# Fitting a nanobody to protein-glutamate methylesterase

A helical leucine lies amid this site on bacterial protein-glutamate methylesterase, touched by all three binding loops (CDRs) of the starting nanobody. Around it are alanines, a proline-bearing loop and a short strand. All structures and binding effects described here are computed, and none is measured.

Target sequence: MSELPLPELAARPIEAIVIGASAGGVEALSEILPALRRGAAVATMVVLHLPRERPSLLAQIFADRCRQPVVEAQDKEPAQAGVIHFAPPDYHLLVDRSEDGPILAMSNDELVNYSRPAIDVLFESAADVYGPRLLGILLTGGNHDGAAGMQAIARAGGVTVVQSPQQAQVPYMPAQALAMGNIDYVLTLQQIADLLRTLGASGLAQEKERR

Starting nanobody: QVQLVESGGGLVQPGGSLRLSCVASGFPESSSNVIIEGWFRQAPGKEREGLSRIIFFDNDVTSYSDSVKGRFTISRDNAKNTVYLQMNSLKPEDTAVYYCARQNYDVYTTRNTTYWGQGTQVTVSS

Co-folded model of the target and the binder:
């Protein structure tokens, strides 16, 4: 197993992770999401494109595989540290500001990139709220959704990660983001899992014990 | 010993065309690297501008800046290890030194290295 360059992340208090995927995404998420440790001080938000006829049982399926609680996102609820939030079917998931910290918002506005939820909508709104404290991850999929969102994360000073197109079941989505530039890391799913495993310990200790 | 060498620059009239070539040599072959090749330019007194990129393993995955979209086309000949920039409808504001670049993402080490050519001058003038 290769070691990831932890010094860049140890110097940066990552508070949120946004993840986008499409075709092949269930298998990819099954490999990486279990790596998030119980009680880690990061909020995780996920957009996974699925066929419309698919039921909204995704959070339940992943809850059995993960150490953290996995929920379907609800409008106006906090973006909770230590929780994995899945976008519900047929609504855009956004992150917004509130007096008590980041909250989730949902919209039934028009399709973006022929999708609702759209990865770009989550990524762009999260970039606005979290800035340099955001980690964006784009995985396997068959369209260009997420590429513009990754640029927004980079412009806001966040960390940008794509799954290696050579590994991805459907490489078009990570490859499109990579072609637009400003991608910090190209990683395999195992390397992404290794990265996610480290975030909980460092972020939790930094935020709580330094006070 | 790794090298990127640009050629095909020169003087051209407005509305004309040029085709730039960039030959890569000396790079170790690794199936685990993800490679992006691209063209950049720098006019006197201006910052270097990214124009177009292409993914090494798939000629269909490309990007273009707004300033050149529709006029410039990037392509790659994998057998010759050469990336091209076809420049059509050239304007005086396209006058610059043009650079190719190769960005290697080494997936196992997580290192990202960018290599640059020395540049080729393009002058668009009547």
């Amino acid at each position: 197993m290769s070691e990831l360059p932890l010094p860049e992340l140890a110097a940066r208090p990552i508070e949120a992770i946004v993840i986008g995927a499409s075709a092949g995404g269930v298998e990819a998420l099954s490999e990486i999401l279990p790596a998030l440790r119980r009680g880690a001080a990061v909020a995780t938000m996920v957009v996974l494109h699925l066929p419309r006829e698919r039921p909204s049982l995704l959070a339940q399926i992943f809850a059995d595989r993960c150490r953290q609680p996995v929920v379907e996102a609800q409008d106006k609820e906090p973006a909770q540290a230590g929780v994995i939030h899945f976008a519900p079917p047929d609504y855009h998931l956004l992150v917004d500001r509130s007096e008590d910290g980041p909250i989730l918002a949902m919209s039934n506005d028009e399709l973006v990139n022929y999708s609702r939820p759209a990865i770009d909508v989550l990524f762009e709104s999260a970039a606005d709220v979290y800035g340099p404290r955001l980690l964006g991850i784009l995985l396997t999929g068959g369209n260009h959704d997420g590429a513009a969102g990754m640029q927004a994360i980079a412009r806001a000073g966040g960390v940008t990660v794509v799954q290696s197109p050579q590994q991805a079941q459907v490489p078009y989505m990570p490859a499109q983001a990579l072609a637009m530039g400003n991608i910090d890391y190209v990683l395999t799913l195992q390397q992404i899992a290794d990265l996610l495993r480290t975030l909980g310990a460092s972020g939790l200790a930094q935020e709580k014990e330094r006070r | 010993q790794v090298q990127l060498v640009e050629s095909g620059g020169g003087l051209v009239q407005p509305g004309g065309s040029l085709r730039l070539s960039c030959v890569a040599s000396g790079f170790p072959e690794s199936s685990s690297n993800v490679i992006i090749e691209g063209w950049f330019r720098q006019a006197p007194g201006k910052e270097r501008e990214g124009l177009s990129r292409i993914i090494f393993f798939d000629n269909d995955v490309t990007s273009y800046s707004d300033s050149v979209k529709g006029r410039f086309t990037i392509s790659r000949d994998n057998a010759k290890n050469t990336v091209y920039l076809q420049m059509n409808s050239l304007k005086p504001e396209d006058t610059a030194v043009y650079y190719c670049a190769r960005q290697n993402y080494d997936v196992y080490t997580t290192r990202n290295t960018t290599y640059w050519g020395q540049g080729t001058q393009v002058t668009v003038s009547s």

Numbering is sequential along each chain and follows no antibody scheme. Mutations are always in the binder, and each candidate is compared with the parent sequence, the best design so far.

## CDR3 and CDR1, around the target's strand

Q: Binder Y105 in CDR3 lies against target L178, I183 and V186 and hydrogen-bonds to the I183 backbone. What does Y105M do?

A: Predicted affinity falls, and the binder cannot be placed reliably. Methionine is hydrophobic but lacks the ring and hydroxyl that probably hold this position.

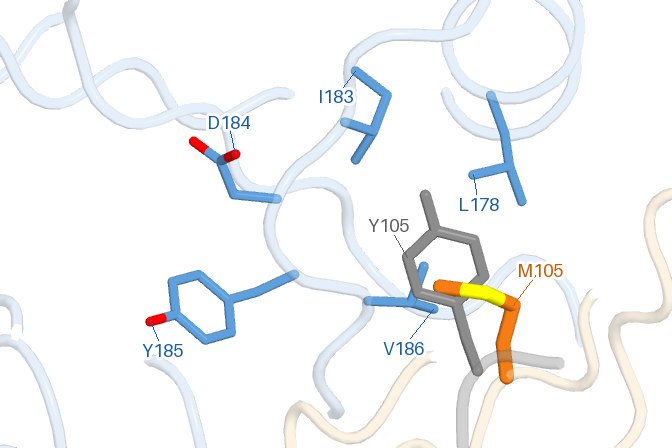
Y105M overlaid on the parent's pose near target L178, I183 and V186, with the old side chain gray, the new one orange and target residues blue. Here and below, any dashes link polar atoms that lie close in one sampled model; a bond that most other predictions lack is treated as absent in the text.

Q: Binder S31 in CDR1 hydrogen-bonds through its backbone to target Q166, while N112 in CDR3 grazes target D184. How does S31H+N112Q fare?

A: Predicted binding is much weaker. No dependable pose emerges, and the two effects cannot be separated.

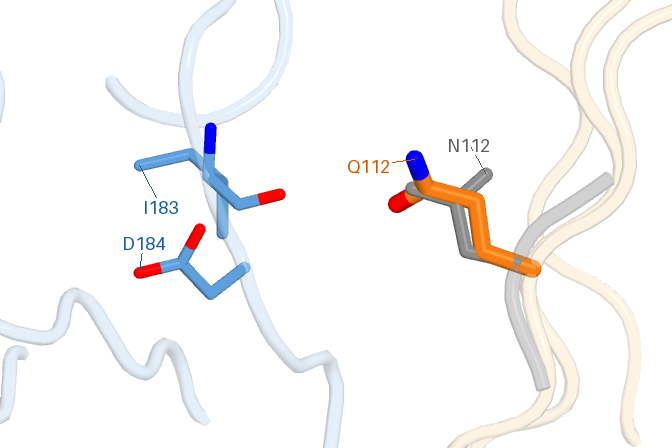
N112Q overlaid on the parent's pose, beside target I183 and D184.

Q: What if N112K alone replaces that glancing contact with target D184?

A: Predicted affinity rises, and this candidate becomes the parent sequence. Binder K112 hydrogen-bonds to the backbone of target I183, probably because the longer lysine reaches a carbonyl that asparagine cannot.

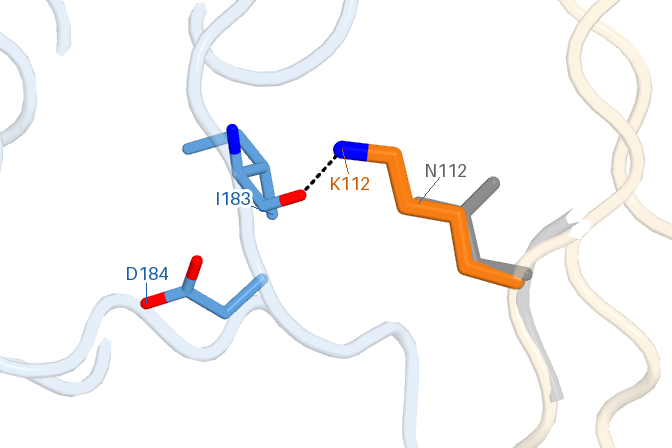
N112K beside target I183 and D184.

Q: Binder V34 in CDR1 nestles against target P165, Q166 and V186, and T109 in CDR3 brushes target P5. What comes of V34N+T109R?

A: The candidate is far inferior by the score, and its placement is uncertain. A polar amide may suit the proline and valine surface poorly, though T109R could also contribute.

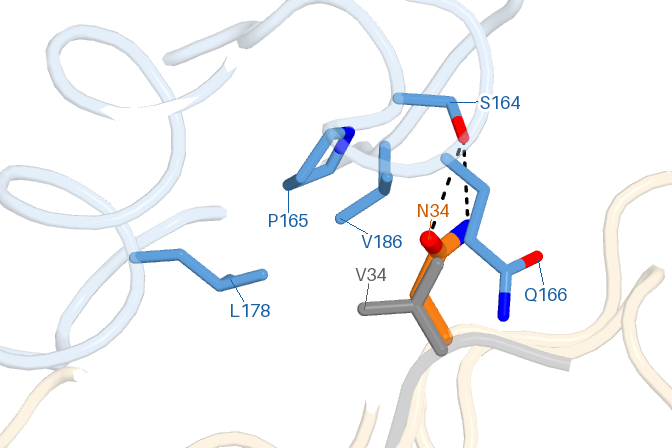
V34N among target P165, Q166 and V186.

## CDR2 and CDR3, along the helix and the following loop

Q: In CDR2, F57 rests on target P165 and A175, while T62 scarcely reaches target Q176 and A179. What happens with F57W+T62L?

A: Predicted affinity falls sharply, leaving no trustworthy pose. Tryptophan may be too bulky between the target's loop and helix, but its effect is not isolated.

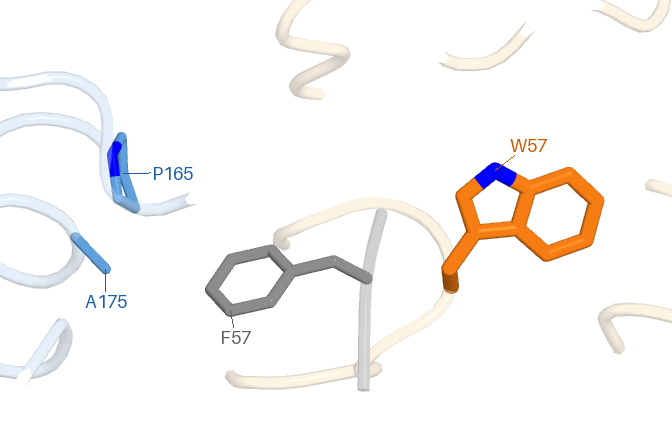
F57W overlaid on the parent's pose, near target P165 and A175.

Q: Binder K112 donates a hydrogen bond to the backbone of target I183. What is the effect of K112Y?

A: Predicted binding is much weaker, and the binding geometry is unresolved. A rigid ring presumably cannot put its hydroxyl where flexible lysine puts its amine.

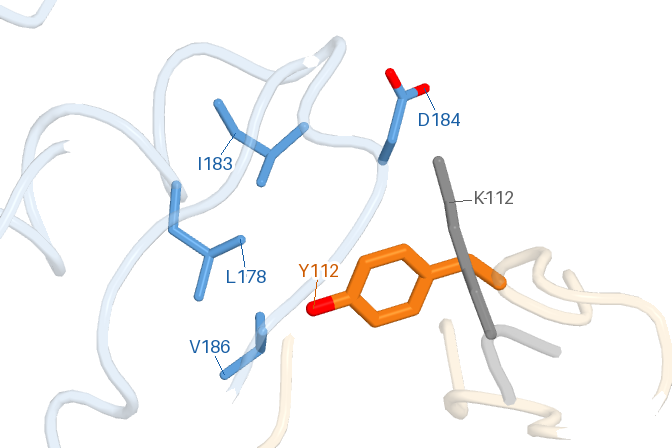
K112Y overlaid on the parent's pose, near target L178, I183, D184 and V186.

Q: In CDR2, I55 contacts target L178 and A179, and F57 contacts target P165 and A175. How does I55V+F57L compare?

A: Predicted binding is much stronger, and both mutations enter the parent sequence. V55 keeps both helix contacts, L57 keeps only target P165, and binder R53 stops packing against target M180. Smaller hydrophobic side chains may let the loop settle more comfortably, although the contacts do not explain the gain and neither mutation can take sole credit.

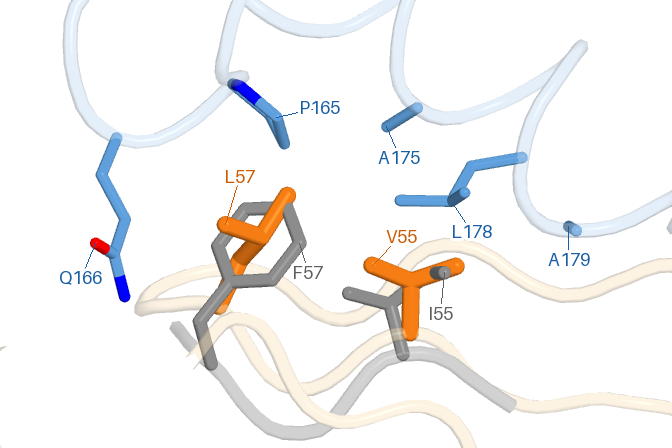
I55V+F57L with target P165, A175, L178 and A179.

Q: Binder Y105 still spans target L178, I183 and V186 and bonds to the I183 backbone. What follows from Y105K?

A: Predicted affinity falls steeply. Lysine retains only target V186, while binder T110 loses target L187 and binder K112 loses its hydrogen bond. A charged, flexible chain seems to cover this hydrophobic patch poorly, unsettling its CDR3 neighbours.

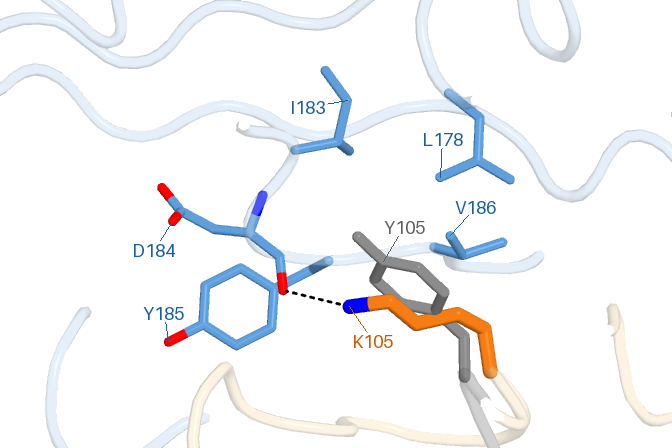
Y105K facing target L178, I183 and V186.

Q: V55I+Y105W enlarges both the valine on target L178 and A179 and the tyrosine bonded to target I183. What is the result?

A: By the score, it is far inferior. I55 adds target A175, and W105 touches target L178, D184, Y185 and V186 but makes no bond to I183. Binder K112 loses its bond too, and binder R53 loses its packing on target A179 and G181. The larger ring may displace its neighbours, though V55I may share responsibility.

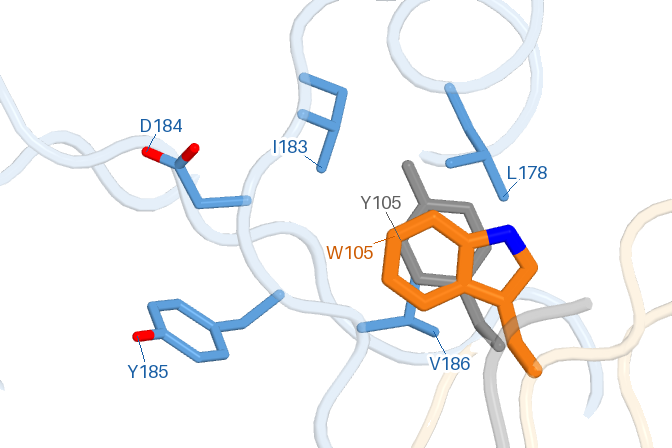
Y105W with target L178 and I183 through V186.

## CDR1 and CDR2, across the helix face

Q: In CDR1, S31 now only skims target Q166, and I36 leans on target L178. What does S31Y+I36A bring?

A: Predicted binding is far weaker, with no convincing arrangement of the complex. Alanine may be too short to reach the leucine, or the added tyrosine may interfere.

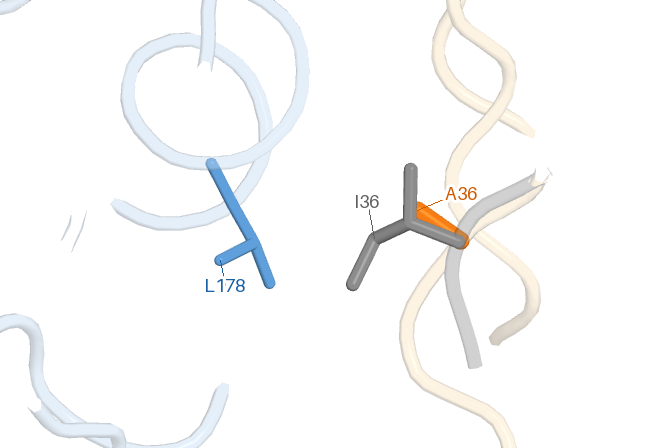
I36A overlaid on the parent's pose, beside target L178.

Q: Binder R53 in CDR2 lies along target A179 and G181 and hydrogen-bonds to the M180 backbone. How does R53L perform?

A: There is a large fall in predicted affinity. Leucine touches only target A179. The end of a helix exposes backbone carbonyls, which likely favor arginine's long reach and hydrogen-bond donors.

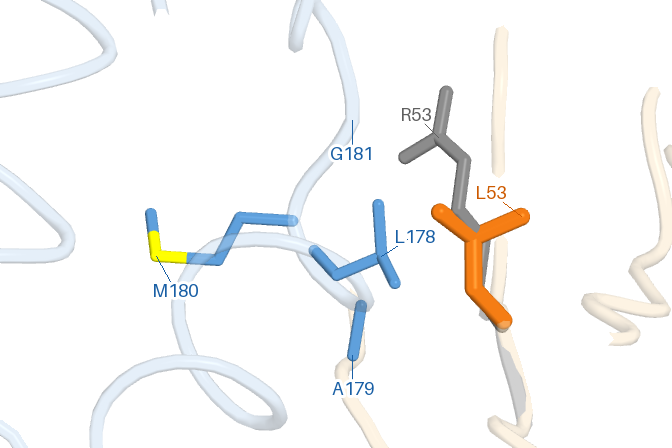
R53L beside target A179, M180 and G181.

Q: Binder V61 in CDR2 sits on target Y172, A175 and Q176, while T109 in CDR3 lightly touches target E3. What about V61W+T109N?

A: This candidate is far inferior by the score. W61 keeps those partners and adds a hydrogen bond to target Q176, while N109 makes no lasting contact. However, binder I36 loses target L178 and binder R53 loses its bond to target M180. The bulky ring may gain its local bond at the expense of the wider fit, though T109N changes alongside it.

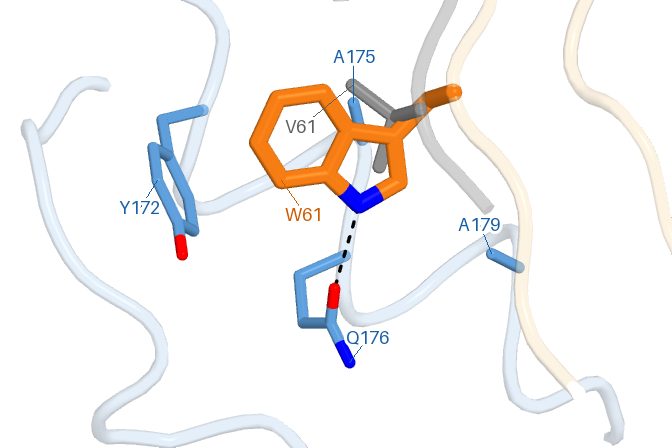
V61W against target Y172, A175 and Q176.

Q: Binder L57 meets target P165, and binder V61 meets target Y172, A175 and Q176. Where does L57N+V61I lead?

A: Predicted binding becomes much weaker. I61 has the same partners as valine, while N57 leaves the proline and just grazes target A175. Either lost packing at 57 or crowding at 61 could be responsible.

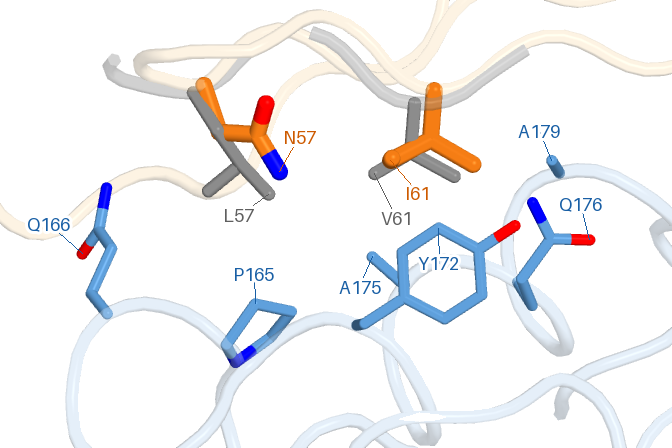
L57N+V61I with target P165, Y172, A175 and Q176.

## The hydrophobic surface from strand to helix

Q: Y105A removes the ring that covers target L178, I183 and V186, along with its hydrogen-bonding hydroxyl. How does the design respond?

A: Predicted affinity falls a long way. A105 reaches only target V186. Binder V107 also picks up that valine, while binder R53 loses target G181. The new contact apparently cannot replace what tyrosine supplies.

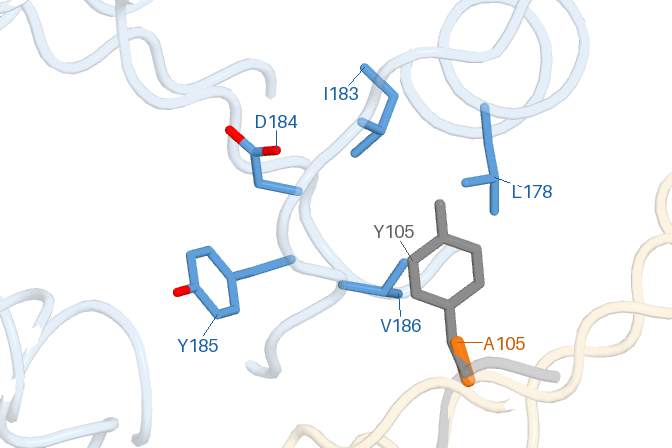
Y105A near target L178, I183 and V186.

Q: What does V61M do on its own, at the valine seated on target Y172, A175 and Q176?

A: It makes predicted binding far weaker. M61 keeps only target A175. Binder N33 loses its backbone bond to target Q166, and binder F56 takes over target P165 and Q166 from binder V34. A longer side chain here seems to shift the nanobody enough to disturb CDR1.

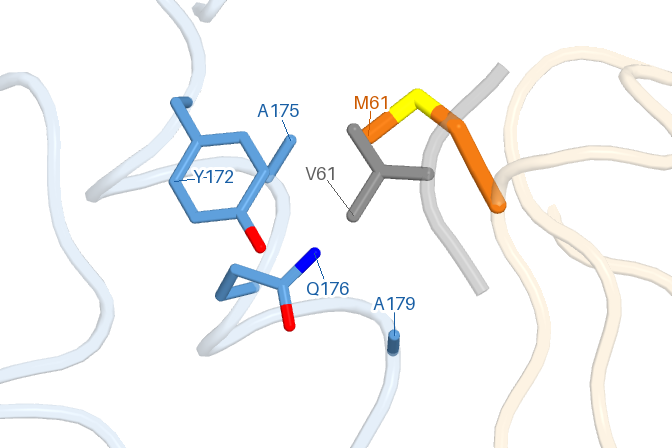
V61M near target Y172, A175 and Q176.

Q: Binder V34 fits among target P165, Q166 and V186. How does V34M compare?

A: It is far inferior by the score, and no pose is predicted with confidence. Since methionine is also hydrophobic, this result and the earlier asparagine candidate suggest that valine's compact, branched shape matters.

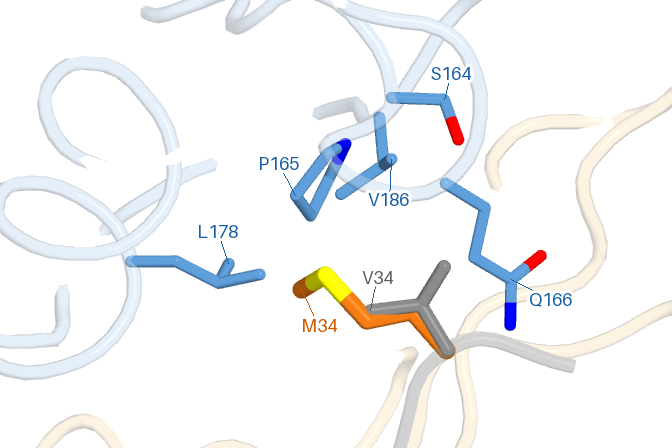
V34M overlaid on the parent's pose, among target P165, Q166 and V186.

Q: Binder L57 rests against target P165, and Y108 in CDR3 has faint contact with target E3 and Q191. What does L57R+Y108G do?

A: Predicted affinity is about the same, and the parent sequence stays. R57 has no steady partner, and G108 brushes target Q191. Binder S31 regains its backbone bond to target Q166 and binder R53 packs against target M180, while binder V55 loses target L178. These changes may cancel, and the proline contact from 57 appears dispensable here.

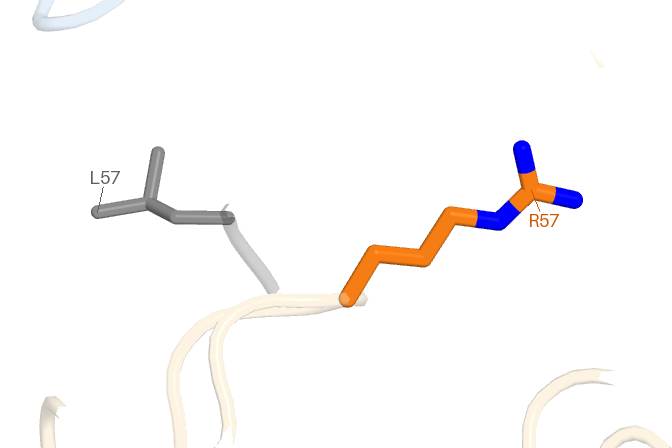
L57R with the parent overlaid on the candidate's pose, and no target residue close enough to draw.

Q: Binder I36 in CDR1 presses on target L178. What happens when I36V shortens it by one carbon?

A: Predicted affinity rises, and the mutation is carried forward. V36 still touches the leucine, and binder R53 gains packing against target M180. The trim plausibly lets the helix sit closer while preserving a contact that alanine might not reach.

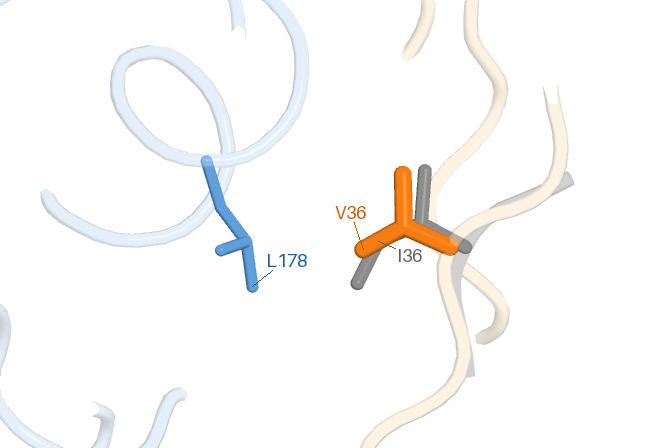
I36V beside target L178.

## The whole interface

The best design carries I36V+I55V+F57L+N112K. Its predicted binding is much stronger than that of the starting nanobody, and its interface is modelled with confidence.

Final nanobody: QVQLVESGGGLVQPGGSLRLSCVASGFPESSSNVIVEGWFRQAPGKEREGLSRIVFLDNDVTSYSDSVKGRFTISRDNAKNTVYLQMNSLKPEDTAVYYCARQNYDVYTTRKTTYWGQGTQVTVSS

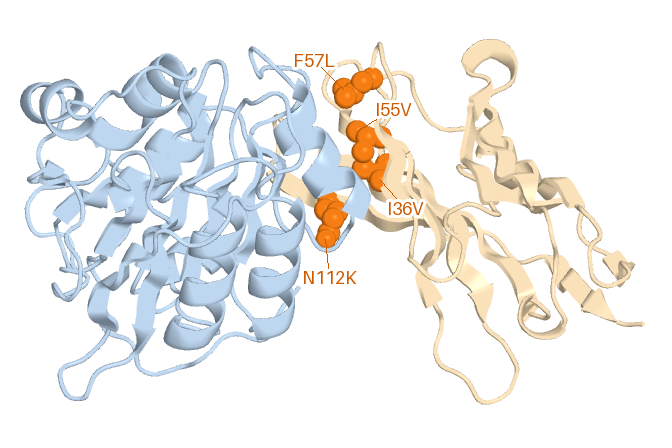
The final complex, with the target pale blue, the binder pale orange and side chains that differ from the start as orange spheres.

The predictions favor compact hydrophobic side chains across this site. Binder valines at 36 and 55 meet target L178, V34 meets target P165 and V186, and V61 meets target Y172, A175 and Q176. Leucine serves at binder position 57, although the evidence there and at 55 comes only from paired mutations.

They also favor long side chains that donate hydrogen bonds to the target's backbone where the helix ends. Binder R53 reaches target M180, and binder Y105 and K112 reach target I183, with the tyrosine ring also bridging helix and strand. The backbones of binder N33 and V107 add bonds to target Q166 and Q191, respectively.

The predictions argue against replacing binder Y105, putting leucine at 53 or tyrosine at 112, and lengthening the valines at 34 and 61. Less certainly, they disfavor a polar residue at 34, alanine at 36 and tryptophan at 57. On this surface, a close fit that preserves neighbouring contacts is expected to do more than added bulk.